Q: The target is a phosphoribosyltransferase domain-containing protein from Acaryochloris, possibly one domain of it: MLPLLAWGHYQGPLKQLLGRLKYDQQAQVARLLGQLLGVTWLETQSHHRQPIVVPIPLHKVRQRERGYNQSALIANSFCQFTGLNVMLNGLVRVRATAAQFSLSPQDRLTNVSEAFRVGPELAQKSRGSKIVLLDDIYTTGATINSAVETLSQAGFQVVEIVVVAKA

The starting binder is this nanobody, numbered sequentially along the chain: EVQLVESGGGLVQAGGSLRLSCVASGIRLRFSLLAWYRQPPGNERDWVATIVGDLIFYADSVKGRFTVSRDNAKNTLYLQMNSLEPEDTATYYCWDGKSDIWGQGTLVTVSS

Computed backbone of the complex, before any changes:
Amino acid sequence: MLPLLAWGHYQGPLKQLLGRLKYDQQAQVARLLGQLLGVTWLETQSHHRQPIVVPIPLHKVRQRERGYNQSALIANSFCQFTGLNVMLNGLVRVRATAAQFSLSPQDRLTNVSEAFRVGPELAQKSRGSKIVLLDDIYTTGATINSAVETLSQAGFQVVEIVVVAKA
Amino acid sequence: EVQLVESGGGLVQAGGSLRLSCVASGIRLRFSLLAWYRQPPGNERDWVATIVGDLIFYADSVKGRFTVSRDNAKNTLYLQMNSLEPEDTATYYCWDGKSDIWGQGTLVTVSS
Repeated sequence: MLPLLAWGHYQGPLKQLLGRLKYDQQAQVARLLGQLLGVTWLETQSHHRQPIVVPIPLHKVRQRERGYNQSALIANSFCQFTGLNVMLNGLVRVRATAAQFSLSPQDRLTNVSEAFRVGPELAQKSRGSKIVLLDDIYTTGATINSAVETLSQAGFQVVEIVVVAKA
Repeated sequence: EVQLVESGGGLVQAGGSLRLSCVASGIRLRFSLLAWYRQPPGNERDWVATIVGDLIFYADSVKGRFTVSRDNAKNTLYLQMNSLEPEDTATYYCWDGKSDIWGQGTLVTVSS
């Protein structure tokens, strides 16, 4: 079980607040949440030597809608505050093709393919490099587990998960 | 261990002003996302305002009338309410986004 650092809880008031932010406010808040998460990380963690921080990539559909990757903004702010190295494109999503005949309509609405590959910048790093994965919200951990598996199979060591909020 | 205690509620005439306080213990408000909510009688809790870092966000219904501030030395969140209307009558709660803890609330009654 990998260590999980969460700044707060994603339920009730926080969930409602984040859902009510206007588009331009979301980026500003993401930068501030990165700083708050950075304070928590420095205060509460036994620090690994020089890990690379890798944000979980946003789905391409959501990136077109927003024009930015929220986890990338949080990761950049977090790393500017903590002094850690960030690789914003360390992971990329690979949309797995699922046979539509095997999915019910309800499964298509809720079934999200969580396939990743290592991005070109991270692929150039030495095997055994230590990774901190960063995401905005931790729910069931399915996305995180897929990312951990991808990185492990590529020879990297995920040492910690960092999220703004945990459901 | 985290506690939030609201105070400053009371009865005030329409057009009047009131300042609410939320004193925190067990957490430093400087490093949190803080909000005011209110619950009118018989209704759901409504968001009033949020402060995070230097950014402050207000519900449309209170913009220009309410002001949020934070005193880090006193670990206290404030809500300055001006030009109060009877529709502002509610129990006001402070909330800390880091701990997801609420205060017990302070009642504000605005008479016509």

A: All structures and binding effects here are computed predictions, not experimental measurements.

Q: State how tyrosine in place of the binder's Leu33, with threonine in place of Val52, alters the interaction.

A: The predicted interaction is greatly diminished, and no reliable pose emerges. In the parent, Leu33 in CDR1 rests against the target's Trp7 and Leu17, and Val52 in CDR2 against its Leu32. Added bulk or polarity may disturb these hydrophobic contacts.

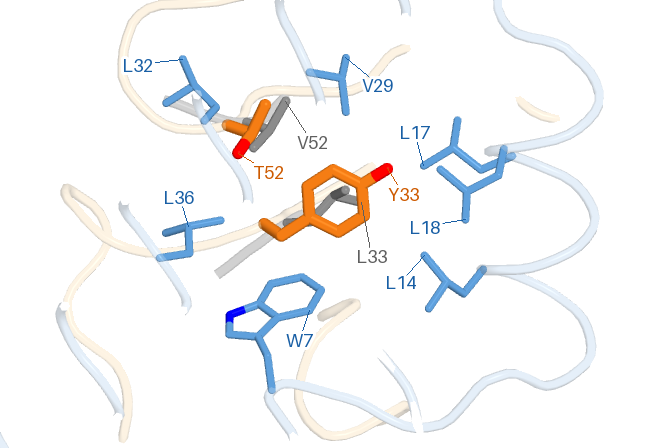
Tyrosine replaces Leu33 and threonine replaces Val52 near the target's Trp7, Leu17 and Leu32, with old side chains gray, new ones orange and target residues blue. These views use one predicted model apiece and draw its polar contacts as dashes; the text counts only contacts that most of the models share.

Q: Determine whether binding rises with methionine in place of Phe31 and threonine in place of Leu33.

A: No, predicted binding falls steeply, and the complex is left uncertain. Phe31 in CDR1 ordinarily lies on the target's Val39. Threonine is shorter and more polar than leucine and may fail to reach the target's Trp7, though either substitution could be responsible.

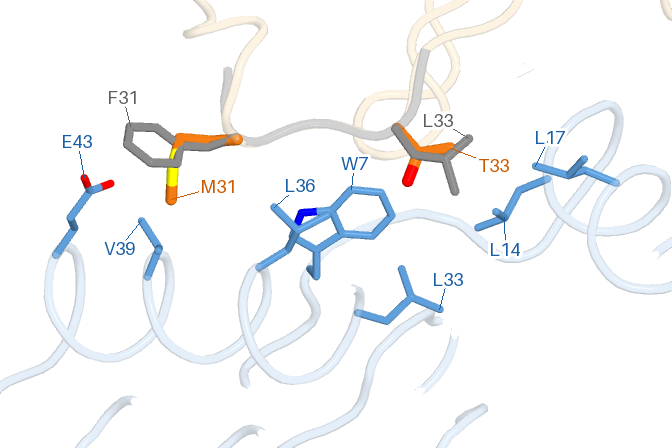
Met31 and Thr33, laid onto the parent's pose, near the target's Trp7, Leu17 and Val39.

Q: How does a mutant with lysine in place of Phe31, phenylalanine in place of Leu33 and glutamine in place of Gly97 stack up against the parent?

A: Far behind in predicted binding, with no dependable placement. Lysine puts a charge where a ring met the target's Val39. Gly97 in CDR3 grazes the target's Trp7, Gly8, His9 and Leu14, so glutamine there, like phenylalanine at 33, may lack room.

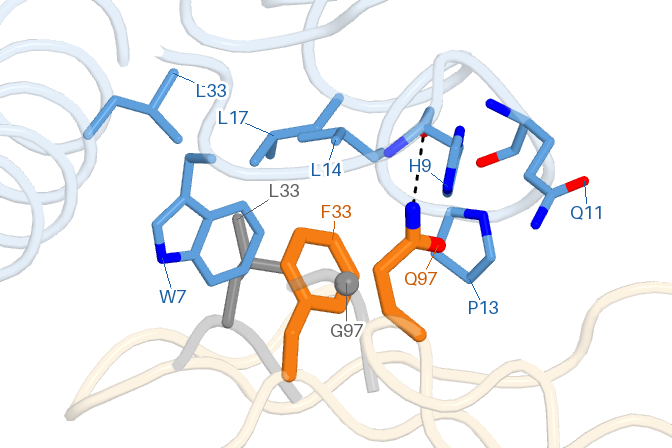
Phe33 and Gln97 near the target's Trp7, His9, Leu14 and Leu17.

Q: True or false: methionine in place of Phe57, phenylalanine in place of Lys98 and tyrosine in place of Asp100 weaken binding.

A: True, it is predicted to become much weaker, and the pose is unresolved. Phe57 in CDR2 covers the target's Leu21, Gln25 and Val29, while Lys98 and Asp100 in CDR3 meet its Trp7 and His9. Two new rings may fit poorly against that target loop.

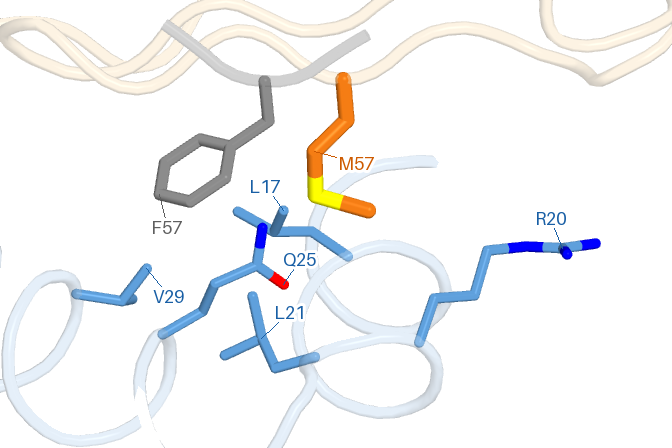
Methionine in place of Phe57 near the target's Leu21, Gln25 and Val29.

Q: Is tyrosine in place of Val52, with tryptophan in place of Phe57, favorable for binding?

A: No, it is computed to be strongly unfavorable, with no trustworthy pose. Both substitutions enlarge CDR2 side chains that already touch the target's helical surface, at Leu32 and Val29, so crowding is plausible.

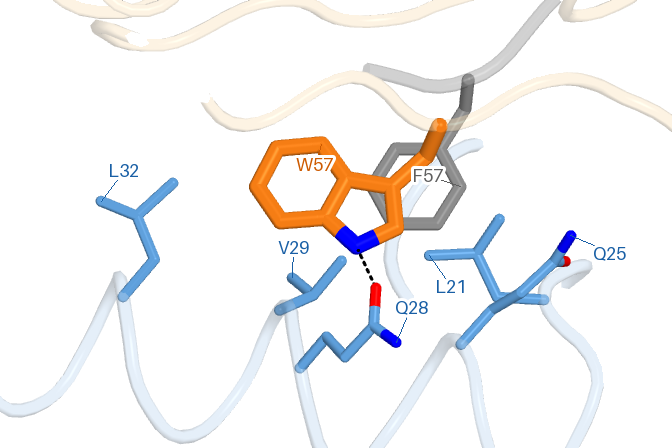
Tryptophan in place of Phe57 near the target's Leu21, Gln25 and Val29.

Q: State how tryptophan in place of Lys98 and glutamate in place of Asp100 alter the interaction.

A: The modeled interaction is sharply diminished, and the binder finds no settled position. Glutamate keeps the charge beside the target's His9, whereas tryptophan swaps a flexible cation for a rigid ring beside its Trp7. That is the more drastic change, but its effect isn't isolated.

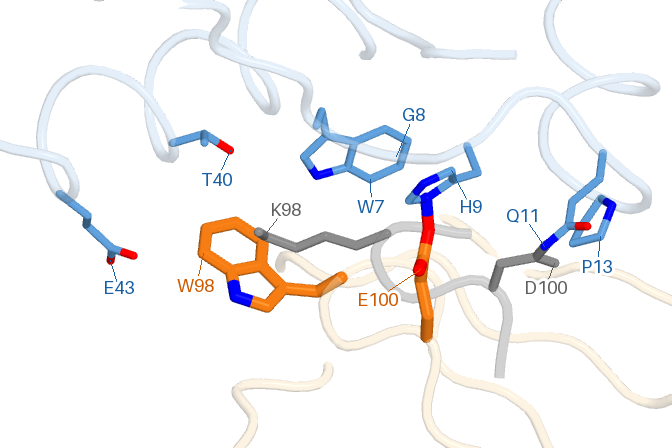
Trp98 and Glu100 near the target's Trp7, Gly8 and His9.

Q: Determine whether binding rises with serine in place of Leu33, valine in place of Thr50 and tyrosine in place of Phe57.

A: No, predicted binding falls, and the arrangement is uncertain. The parent's Leu33 and Thr50, the latter in CDR2, both touch the target's Leu17. Valine preserves threonine's shape and tyrosine adds only a hydroxyl, but serine removes much hydrophobic surface, which may matter most.

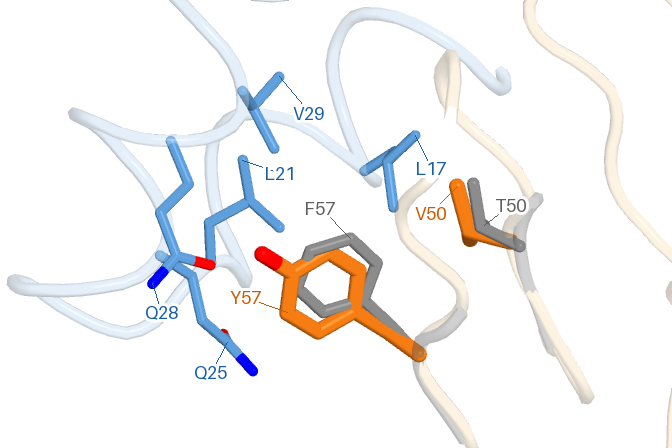
Tyr57 and Val50, laid onto the parent's pose, near the target's Leu17, Leu21 and Gln25.

Q: How does glycine in place of Arg28, with tyrosine in place of Ser99 and phenylalanine in place of Asp100, compare with the parent?

A: It is predicted to trail far behind, without a credible pose. Glycine cannot make the salt bridge from Arg28 in CDR1 to the target's Glu43. The two rings may also crowd the target's His9, which Asp100 contacts and Ser99 only brushes.

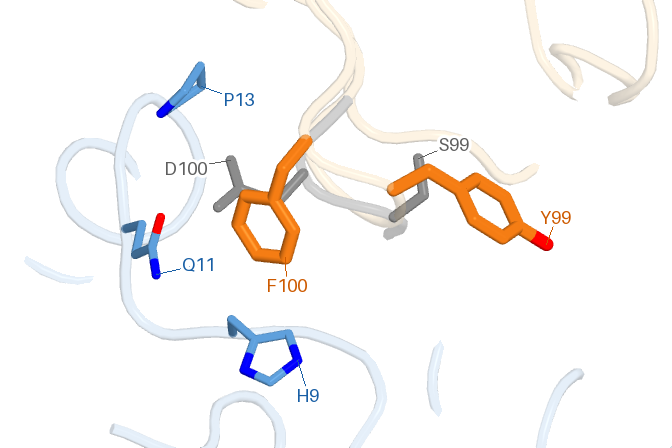
Phe100 and Tyr99 near the target's His9, Gln11 and Pro13.

Q: True or false: valine in place of Phe31 and isoleucine in place of Leu55 weaken binding.

A: False; predicted binding barely shifts, and the parent stays. Ile55 in CDR2 keeps leucine's contacts with the target's Gln28 and Leu32. Val31 loses the target's Val39 and only skims its Leu36, suggesting that the ring at 31 is dispensable.

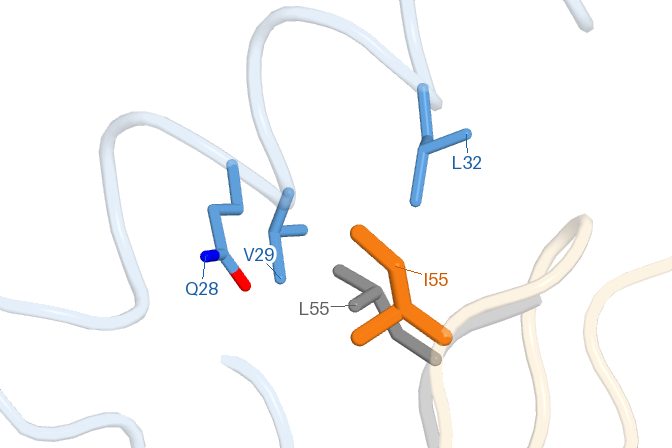
Isoleucine in place of Leu55 near the target's Gln28, Val29 and Leu32.

Q: Is alanine in place of Gly97, with glycine in place of Asp100, a favorable change?

A: Yes, it is predicted to be favorable, and this mutant becomes the parent. Alanine's methyl group settles against the target's Trp7, which glycine only grazed, while Gly100 gives up the contact with its His9. A snugger CDR3 may explain the gain, though neither substitution can take sole credit.

The pose also shifts. The binder's Leu33 trades the target's Leu17 for Leu14, its Thr50 meets Pro13, and its Val52 reaches Leu17. In the framework, Tyr37 loses a hydrogen bond to the target's Pro13 backbone, and Trp47 leaves the target's Arg20.

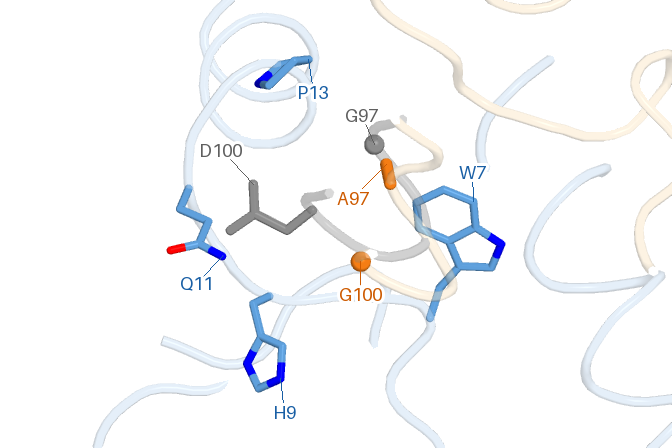
Ala97 and Gly100 near the target's Trp7, His9 and Pro13.

Q: State how leucine in place of Gly53 and arginine in place of Lys98 alter the interaction.

A: The predicted interaction is diminished. Gly53 in CDR2 hardly reaches the target's Leu32, whereas leucine contacts both Leu32 and Gln35. Arg98 keeps lysine's contacts with the target's Trp7 and Thr40, adding a hydrogen bond to Thr40 and a salt bridge with Glu43.

These gains don't explain the decline. The pose moves, undoing the parent's new contacts through Leu33, Thr50 and Val52, and bulk at 53 may be a burden.

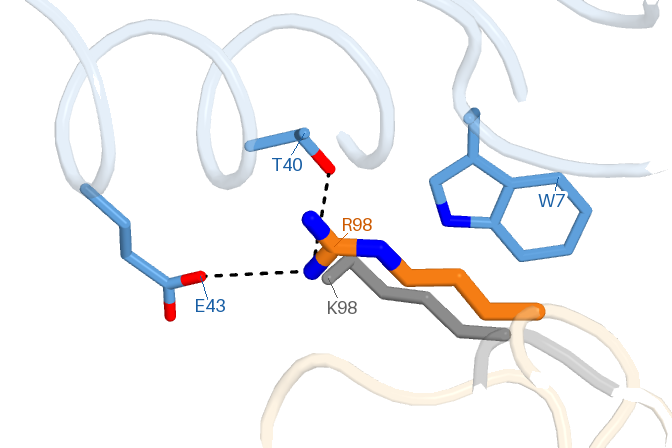
Arginine in place of Lys98 near the target's Trp7, Thr40 and Glu43.

Q: Determine whether binding rises with serine in place of Gly53, isoleucine in place of Leu55 and tryptophan in place of Phe57.

A: No, computed binding drops heavily, and no convincing complex forms. In this parent, Phe57 lies against the target's Leu17 and Arg20. Ile55 was tolerated earlier, so suspicion falls on tryptophan's size or the loss of glycine.

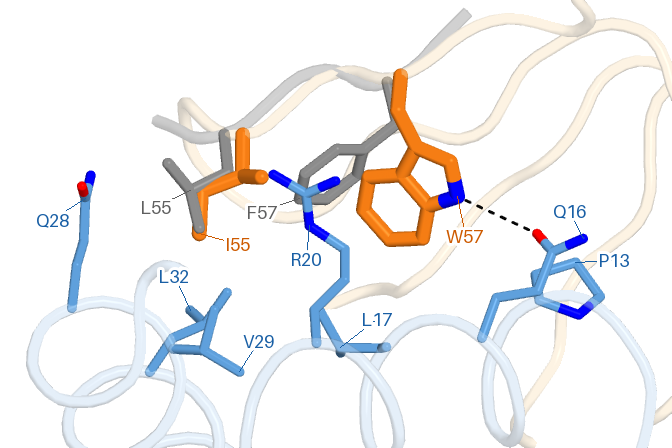
Trp57 and Ile55 near the target's Leu17, Arg20, Gln28 and Leu32.

Q: How does isoleucine in place of Thr50, with histidine in place of Phe57, stack up against the parent?

A: Behind it in predicted binding. Position 50 moves from the target's Pro13 to Leu17. His57 leaves the target's Leu17 and Arg20 for Leu21 and Gln25, hydrogen-bonding to the latter. The shifted binder gains polar framework contacts, but its Phe31 loses Val39 and its Leu33 loses Trp7 and Leu14. Those hydrophobic losses may outweigh the gains.

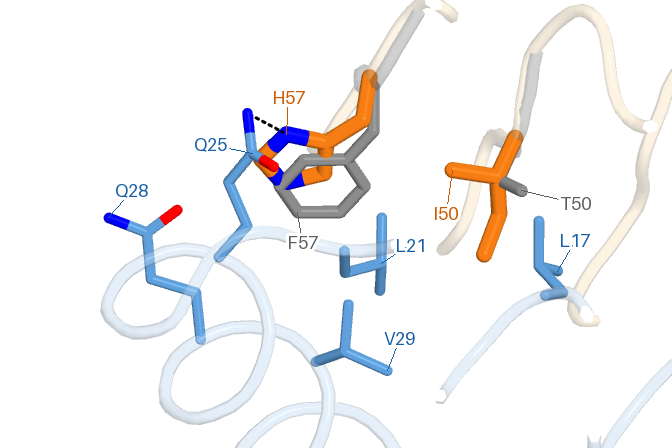
His57 and Ile50 near the target's Leu17, Leu21 and Gln25, with the old binder laid onto the new pose.

Q: True or false: tyrosine in place of Leu33, isoleucine in place of Leu55 and asparagine in place of Lys98 weaken binding.

A: True, it is expected to be far weaker, with the pose in doubt. Tyrosine may not fit where leucine meets the target's Trp7 and Leu14. Asparagine lacks the long chain that lysine lays along the target's Trp7 and Thr40.

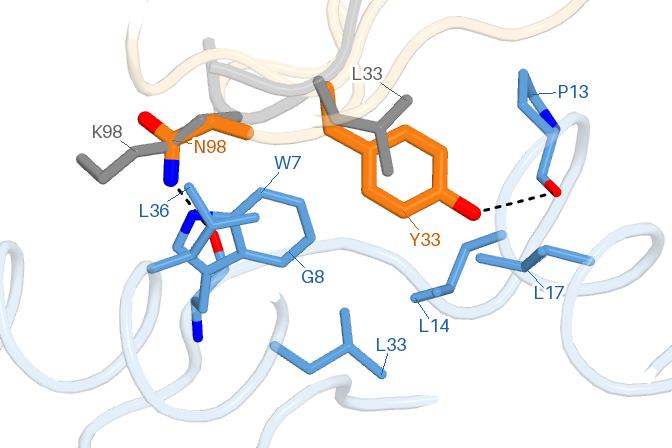
Tyr33 and Asn98 near the target's Trp7, Gly8 and Leu14.

Q: Are lysine in place of Leu55, serine in place of Phe57 and threonine in place of Ala97 favorable together?

A: No, they are predicted to be very unfavorable, and no clear binding mode appears. Three nonpolar side chains, facing the target's Leu32, Leu17 and Trp7 respectively, become charged or polar, which probably suits those oily surfaces poorly.

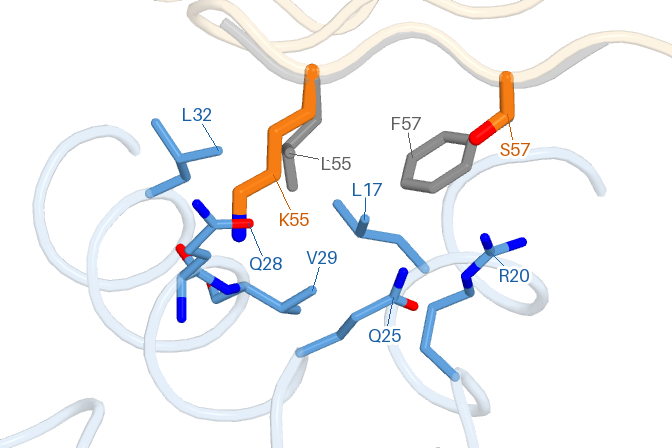
Lys55 and Ser57, laid onto the parent's pose, near the target's Leu17, Arg20 and Leu32.

Q: State how lysine in place of Arg28 and serine in place of Gly53 alter the interaction.

A: The computed interaction is diminished. Ser53 sits closer against the target's Leu32 than glycine did, and the pose shifts. Lys28 keeps the positive charge but makes no lasting contact, so the salt bridge with the target's Glu43 disappears. Arginine's longer reach may matter, though serine could share the blame.

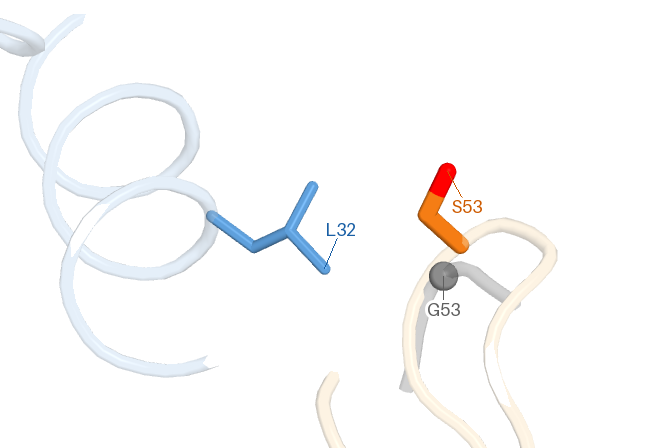
Serine in place of Gly53 beside the target's Leu32.

Q: Determine whether binding rises with leucine in place of Phe31, leucine in place of Phe57 and arginine in place of Lys98.

A: Yes, predicted binding rises greatly, and this mutant becomes the parent. Leu31 gives up the target's Val39 and makes a backbone hydrogen bond with its Trp7. Leu57 moves from the target's Leu17 and Arg20 to Leu21 and Gln25. Arg98 still lies along the target's Trp7, and now hydrogen-bonds to that residue's backbone, to Thr40 and, backbone to backbone, to His9.

As the pose shifts, the binder's Tyr37 regains its bond to Pro13, its Asp46 forms a salt bridge with Arg20, and its Trp47 meets Leu17. Those contacts also arose in weaker mutants, and Arg98 appeared in another, so the gain probably reflects the combination and its hydrogen bonds to the target's Trp7 loop.

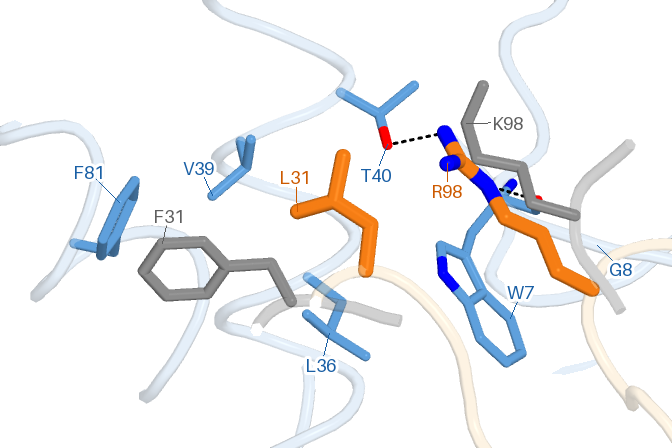
Arg98 and Leu31 near the target's Trp7, Val39 and Thr40.

Q: Which design is best overall?

A: That last mutant, which carries Leu31, Leu57, Ala97, Arg98 and Gly100. Its modeled interface is confident, and its predicted binding far exceeds that of the start.

Its sequence is: EVQLVESGGGLVQAGGSLRLSCVASGIRLRLSLLAWYRQPPGNERDWVATIVGDLILYADSVKGRFTVSRDNAKNTLYLQMNSLEPEDTATYYCWDARSGIWGQGTLVTVSS

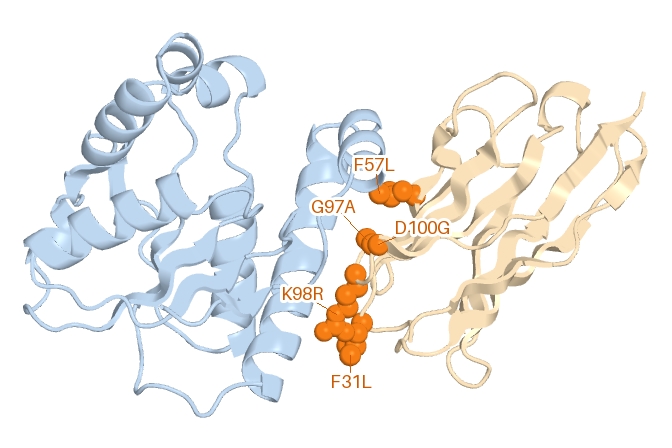
The final complex, with the target pale blue, the binder pale orange and the side chains that differ from the start as orange spheres.

Q: What does this target want from a binder?

A: At the target's Trp7 loop, the predictions favor modest nonpolar side chains, Leu33 and Ala97, alongside hydrogen bonds from Leu31 and Arg98, with a small residue at 100. Arginine at 28 suits the target's Glu43.

Along the target's helices, they favor compact side chains in CDR2: Thr50 against Leu17, Val52 and Leu55 against Leu32, and Leu57 against Gln25 and the adjoining Leu21. The binder's Tyr37, Trp95 and Trp102 surround the target's Pro13, while its Asp46 and Trp47 engage Arg20.

The predictions argue against replacing the binder's Arg28, Leu33 or Gly53, placing large rings at 52 or 98 to 100, and putting tryptophan or polar residues at 57. Every mutant changes several positions, so these cautions are inferences from combinations.